# Designing a nanobody against a class I cytochrome c

The target is a class I cytochrome c from Bacillales.

Target sequence: MKKRLLIASLALLTLGACSNDDQATKNKHNKQNTEAADSLYKQNCARCHGVDLQGNIGPSLQKIGSKYSAKEIKGIIENGRNGMPGGILTGGDAKLLGEWLQKNYK

Starting nanobody, numbered sequentially: QVQLVESGGGLVQAGDSLTLSCAASGRTSGVVAMGWFRQHPGKEREFVASITLSGDDTYYADSVKGRFTISRDDVKNMVYLQMNSLKPEDTAVYYCAALRLEISGSRRSLTFYWGQGTQVTVSS

The predicted pose of the binder on its target:
């Protein structure tokens, strides 16, 4: 009872702590990127594409990730396309938004 | 600045047609899209229709597809909304909007310009 119980308790604590710390750090970074992308969308895109991506003066983006890759979406944001001027966002912000749109709106 | 003046609103019967017009003036060279929004009593302004000034692409809210048609006349700097098969639910103040690309140094941003609105009332 005494020695076997102590060994089992130590093993559970060690494994749980390591796994939880690694997963918590990864989840914190993903949450920050998602919140940053949501903020970028609302500040720069929602006026034309709708707060819920449903469309407004510009088309719906709710299925854009099924239509384009993240790199293609980044390219559209930076370079523009028919009726949408380019350069509203560039670089890392455009990359983050392109990845967020592709992942979450298929 | 872009100035927008709407006209053509009024009181009509359900099933009637009405054409709204929007005259644009001022610094229109940077305008990339124009459109129509409407505001029902006690509600937020909602999108109705838009047209791009490059390529003439058009977009419509689902509630008006097949009934409303947006068009433009570049020579007159006019945008039109043809509204057919009007319903009491279409009763609102209709606003013309222009979306202008603003360039300041290396920054690019889009600015909405709004008309004063024109009332459309559809009685049953």
């Amino acid at each position: 009872m005494k020695k076997r119980l102590l060994i089992a308790s130590l093993a559970l604590l060690t494994l749980g702590a390591c796994s939880n710390d690694d997963q918590a750090t990864k989840n914190k970074h993903n949450k920050q990127n998602t919140e940053a992308a949501d903020s970028l969308y609302k500040q720069n895109c929602a006026r034309c594409h709708g707060v819920d991506l449903q469309g407004n003066i510009g088309p719906s983006l709710q299925k854009i990730g099924s239509k384009y890759s993240a790199k293609e979406i980044k390219g559209i944001i930076e370079n523009g396309r028919n009726g949408m001027p380019g350069g509203i966002l560039t670089g890392g912000d455009a990359k983050l938004l392109g990845e967020w749109l592709q992942k979450n709106y298929k | 600045q872009v100035q927008l003046v709407e006209s053509g609103g009024g009181l009509v019967q359900a099933g009637d047609s009405l054409t709204l017009s929007c005259a644009a003036s001022g610094r229109t060279s940077g305008v990339v899209a124009m459109g129509w929004f409407r505001q029902h009593p006690g509600k937020e302004r909602e999108f109705v229709a838009s047209i791009t000034l490059s390529g003439d692409d058009t977009y419509y809210a689902d509630s008006v597809k097949g009934r409303f048609t947006i068009s433009r006349d570049d020579v007159k700097n006019m945008v039109y909304l043809q509204m057919n098969s009007l319903k009491p639910e279409d009763t609102a103040v209709y606003y013309c909007a222009a979306l202008r690309l603003e360039i300041s140094g290396s920054r690019r941003s889009l600015t909405f310009y709004w008309g004063q609105g024109t009332q459309v009332t559809v009685s049953s």

All structures and binding outcomes here are computer predictions, not measurements.

## 1. What does R108L do?

R108L is predicted to be harmful. In the starting design, Arg108 of CDR3 lies against the target's Gly87. Leucine is shorter and uncharged, which may suit this exposed backbone less well, but the model cannot place the candidate reliably.

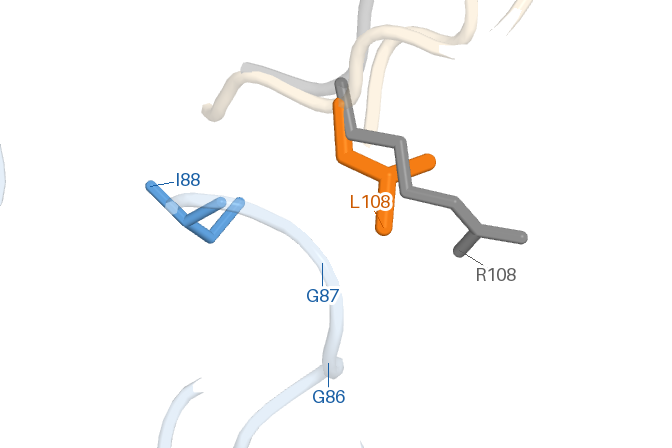
R108L overlaid on the earlier pose near target Gly86, Gly87 and Ile88, with the old side chain gray, the new one orange and target residues blue. The close-ups each come from a single predicted structure, whose polar contacts are dashed; the text goes by what most predictions agree on, which may be fewer bonds.

## 2. What happens with Y59E, L101Y and L110W?

This candidate is less likely to bind, by the model. Binder Tyr59 rests on target Pro59, Leu101 on Pro85, and Leu110 on Pro85 and Ile88. The added charge or bulk could disturb these nonpolar contacts, though no dependable pose emerges.

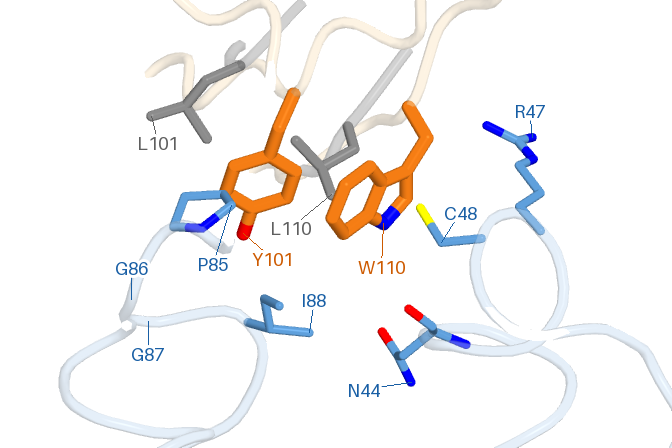
L110W and L101Y near target Arg47, Pro85 and Ile88.

## 3. How do G55S, L101F and T111R fare?

They give a predicted loss. Binder Gly55 and Thr111 only graze target Asn82 and Arg47, respectively. A new arginine might repel Arg47, or phenylalanine might crowd Pro85, but the binding geometry is too uncertain to tell.

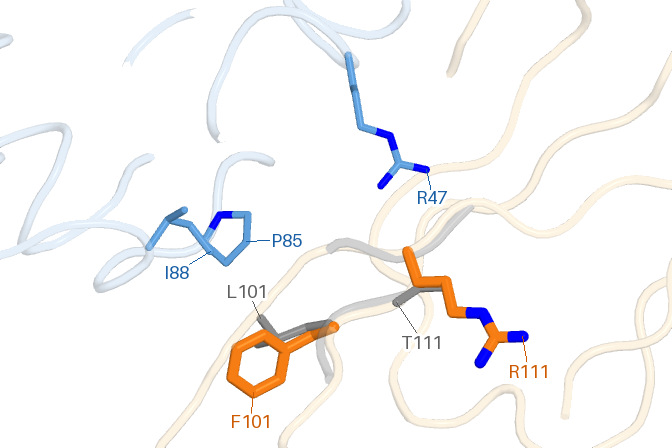
L101F and T111R overlaid on the earlier pose near target Arg47, Pro85 and Ile88.

## 4. What about G55A with L99R?

The pair is predicted to bind more weakly, with no convincing pose. Leu99 in CDR3 sits against target Cys48 and Ile57, a greasy spot where a charge would probably be costly. G55A may also contribute.

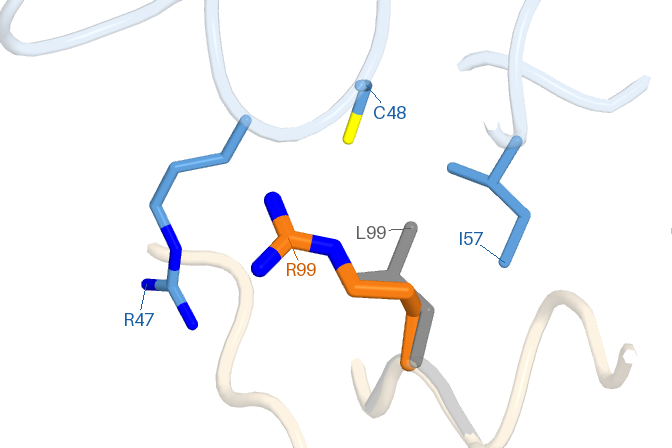
L99R overlaid on the earlier pose near target Arg47, Cys48 and Ile57.

## 5. What comes of S50M and L110V?

The result is a predicted loss, and the pose is uncertain. Ser50 in CDR2 hydrogen-bonds to the backbone of target Ile57, which methionine's side chain cannot do in the same way. At binder position 110, the shorter valine may struggle to reach Pro85 and Ile88.

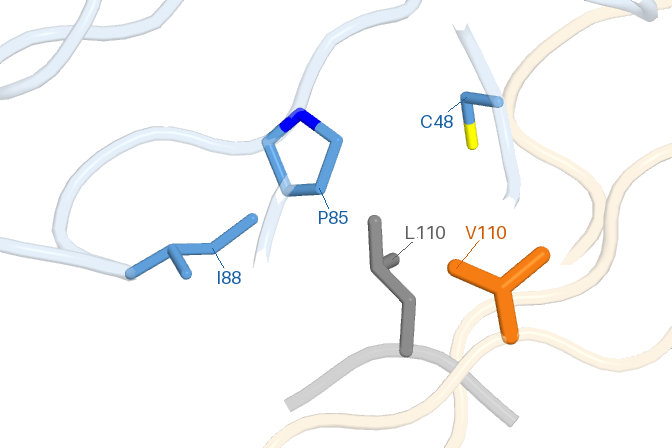
L110V near target Cys48, Pro85 and Ile88.

## 6. What does Y59R do?

Y59R is predicted to be helpful, and this candidate becomes the current lead. Tyr59 in CDR2 simply leans on target Pro59. Arginine keeps that contact, adds Gly58, and hydrogen-bonds to the backbone of target Asn56, Ile57 and Gly58. Its guanidinium group is a good donor for loop carbonyls, which likely explains the gain.

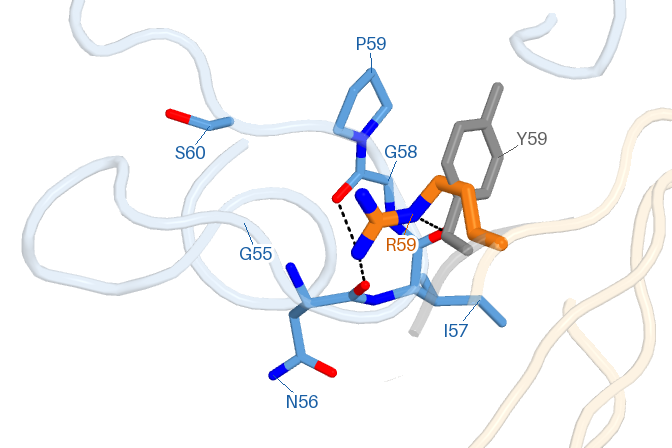
Y59R beside target Asn56, Ile57, Gly58 and Pro59.

## 7. How do A33M and D57I fare?

They bring a large predicted gain and are carried forward. Met33 in CDR1 touches target Ile57 as alanine does, but offers more nonpolar surface, and framework Phe37 now meets that residue too. In CDR2, the binder's own Ile57 replaces aspartate's hydrogen bond to target Asn82 with packing. Better hydrophobic burial is plausible, though neither change is tested alone.

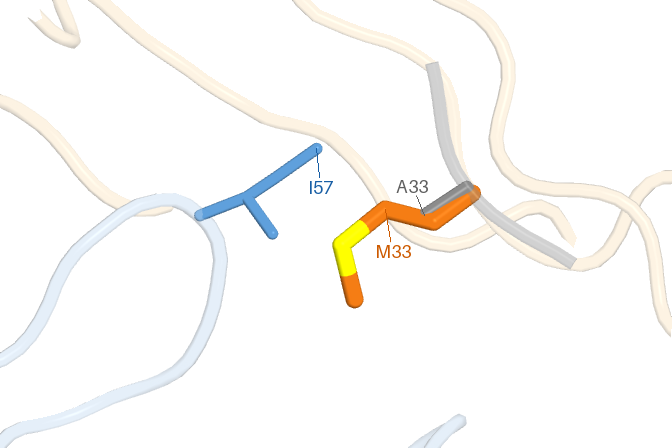
A33M beside target Ile57.

## 8. What happens with S50Y and F112Y?

The candidate is far less likely to bind, by the model, and has no reliable pose. Tyrosine may be too large for Ser50's place against target Ile57. Phe112 in CDR3 nestles against target Arg47, Cys48 and Ile57, where an added hydroxyl may be hard to bury.

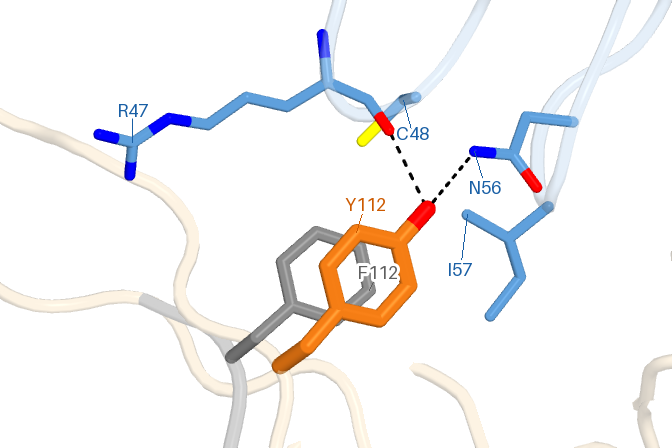
F112Y near target Arg47, Cys48, Asn56 and Ile57.

## 9. What about V31A, D56G and R59Y?

Together they are predicted to be harmful. Binder positions 31 and 56 make no lasting contact before or after. Tyr59 retains target Pro59 but gives up arginine's backbone hydrogen bonds, the likeliest cause. Binder Val32 also slips off Pro85.

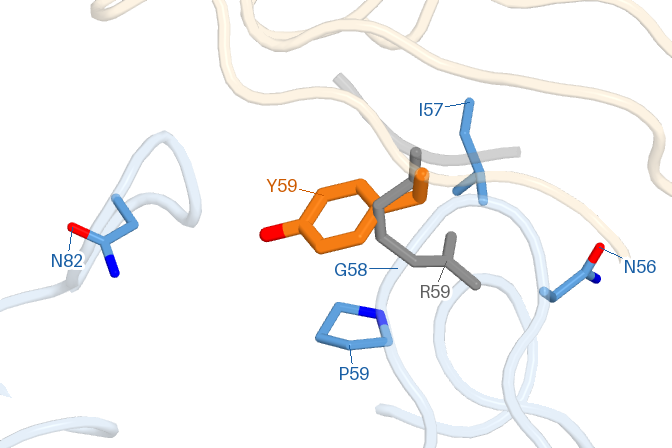
R59Y beside target Asn56, Ile57, Gly58 and Pro59.

## 10. What comes of L99F with F112Y?

The model predicts much weaker binding. Phe99 reaches target Ile57 as well as Cys48, which Leu99 touches in the current lead. Tyr112, however, holds only Arg47, losing Cys48 and Ile57. The two rings may be competing for one patch.

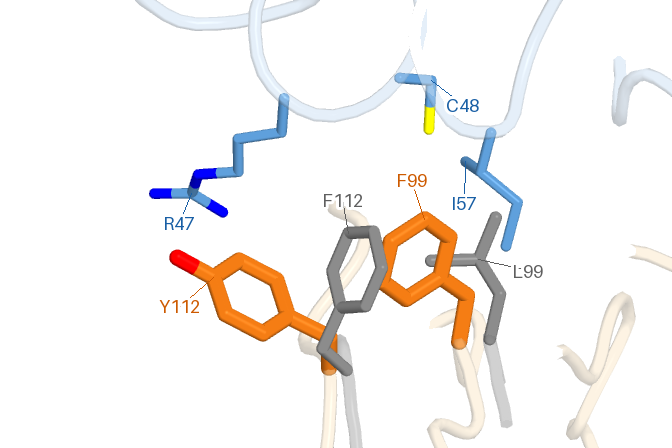
F112Y and L99F beside target Arg47, Cys48 and Ile57.

## 11. What does F112W do?

F112W causes a large predicted loss. With no trustworthy pose, the reason is an inference: the bigger indole may not fit against target Arg47, Cys48 and Ile57 while the surrounding binder residues stay as they are.

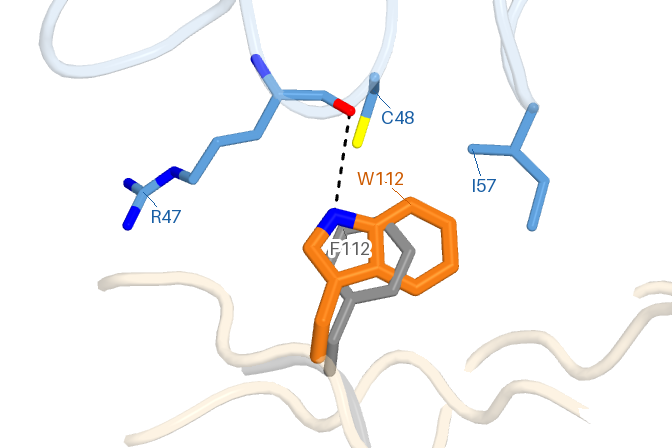
F112W near target Arg47, Cys48 and Ile57.

## 12. How do L99I, S109W and F112W fare?

This combination is predicted to bind more tightly and becomes the current lead. Trp112 keeps phenylalanine's contacts with target Arg47, Cys48 and Ile57, while binder position 99 shifts from Cys48 to Ile57. Trp109, like serine, only brushes Ile88.

Since F112W alone is predicted to be very harmful, its effect depends on the accompanying changes. Ile99 may make room for the indole, although a role for Trp109 cannot be excluded.

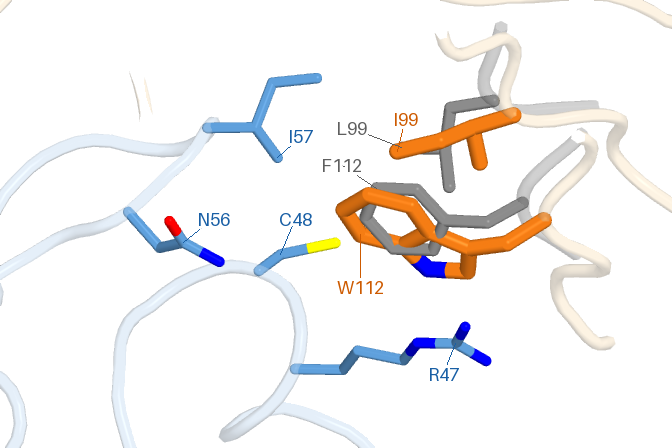
F112W and L99I beside target Arg47, Cys48, Asn56 and Ile57.

## 13. What about W109F?

W109F is predicted to be harmless but no help, so Trp109 stays. Either ring only skims target Ile88, suggesting that this edge position of CDR3 is indifferent between them.

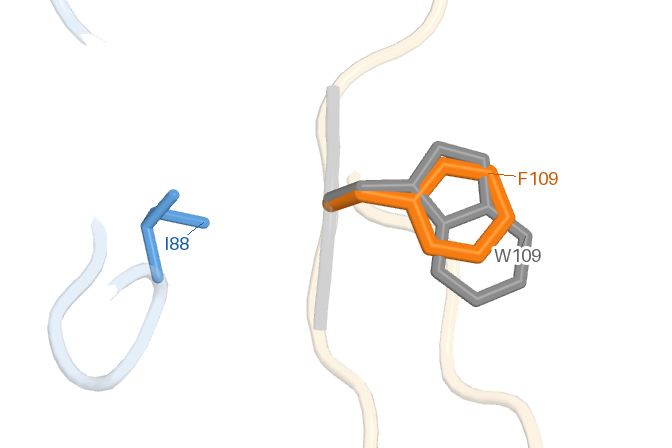
W109F near target Ile88.

## 14. What happens with S50Y and L101Y?

A large predicted loss follows, and the model finds no secure placement. Tyr50 gives up the small hydroxyl side chain that bonds to target Ile57, and Tyr101 puts a bulkier, more polar group where leucine meets Pro85. Every replacement at either position accompanies a predicted loss, but always alongside other changes.

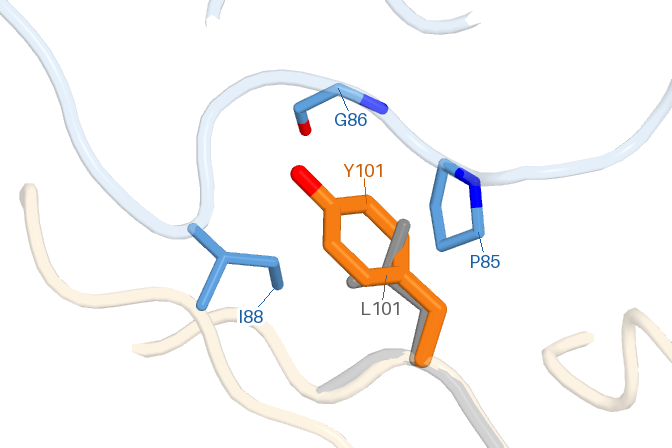
L101Y overlaid on the earlier pose near target Pro85, Gly86 and Ile88.

## 15. What comes of I99P and L110Y?

The pair is much less likely to bind, by the model. Pro99 still touches target Ile57, and Tyr110 still touches Pro85 and Ile88, so the contacts do not explain it. Proline might strain the base of CDR3.

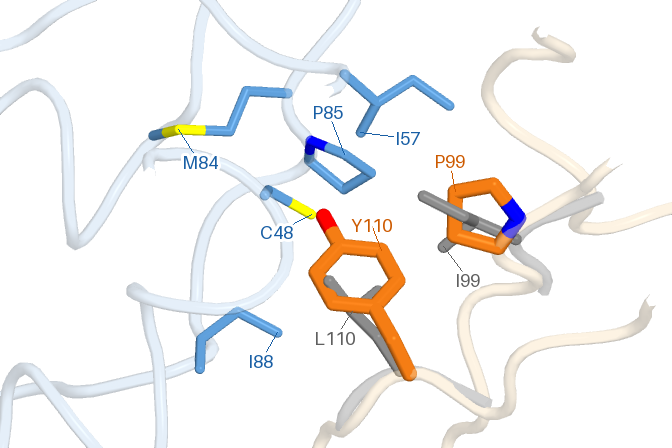
L110Y and I99P beside target Cys48, Ile57, Pro85 and Ile88.

## 16. How do V32W and M33Y fare?

These CDR1 changes are predicted to weaken binding. Trp32 meets target Pro85 as valine does. Tyr33 gains hydrogen bonds to the backbone of target Gly83 and Met84 but leaves Ile57. The new bonds may not repay the lost packing, or Trp32 may be too bulky.

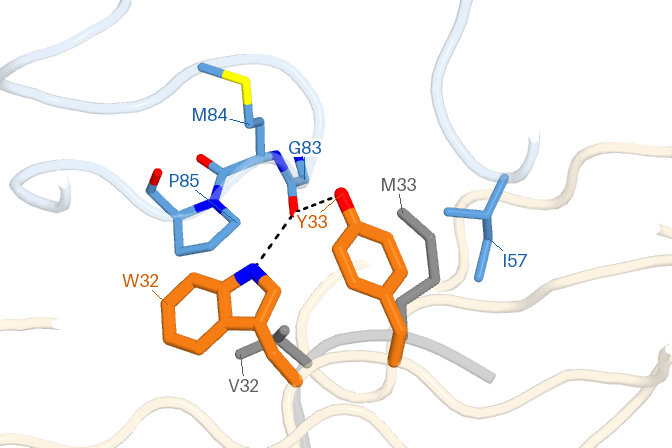
M33Y and V32W beside target Ile57, Gly83, Met84 and Pro85.

## 17. What do R59Y and R108V do?

They produce a large predicted loss. Tyr59 again forfeits the hydrogen bonds to the target's Asn56–Gly58 backbone. In the current lead, Arg108 bonds to the backbone of Gly86, whereas valine keeps only the contact with Gly87. Both lost polar anchors probably matter.

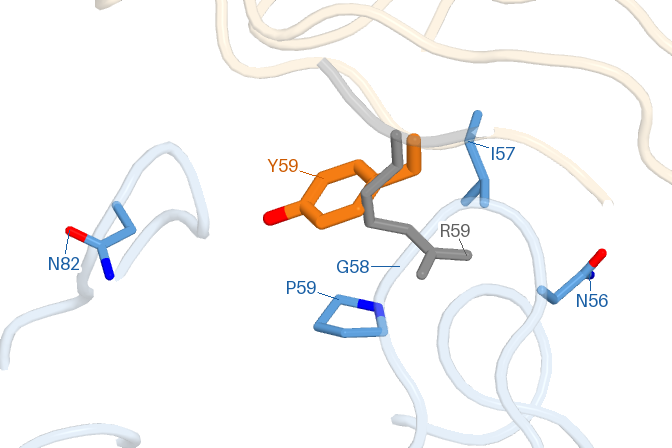
R59Y beside target Asn56, Ile57, Gly58 and Pro59.

## What does this target want from a binder?

The best design is candidate 12, carrying A33M, D57I, Y59R, L99I, S109W and F112W. It is predicted to bind far more tightly than the starting nanobody, with a confidently modelled interface.

Final sequence: QVQLVESGGGLVQAGDSLTLSCAASGRTSGVVMMGWFRQHPGKEREFVASITLSGDITRYADSVKGRFTISRDDVKNMVYLQMNSLKPEDTAVYYCAAIRLEISGSRRWLTWYWGQGTQVTVSS

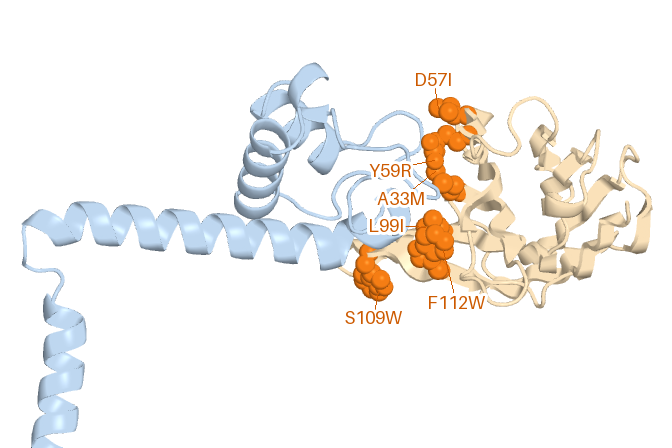
The final complex, with the target pale blue, the binder pale orange and side chains that differ from the start as orange spheres.

The predictions favor a hydrophobic cradle around target Ile57, formed by binder Met33, Phe37, Phe47, Ile99 and Trp112. Trp112 also covers target Arg47 and Cys48, but is favored only in the company of Ile99 and Trp109. On the target's other contact loop, medium aliphatic side chains do well: binder Val32, Leu101 and Leu110 around Pro85 and Ile88, and binder Ile57 against Asn82.

They also favor hydrogen-bond donors facing exposed target backbone. Arg59 at the Asn56–Gly58 loop has the clearest support, followed by Arg108 at Gly86 and the small Ser50 at Ile57.

The predictions argue against replacing either arginine. With less certainty, since these changes come in combinations, they disfavor bulk at binder position 50, aromatic rings at 33, 101 or 110, charge or proline at 99, and tyrosine at 112.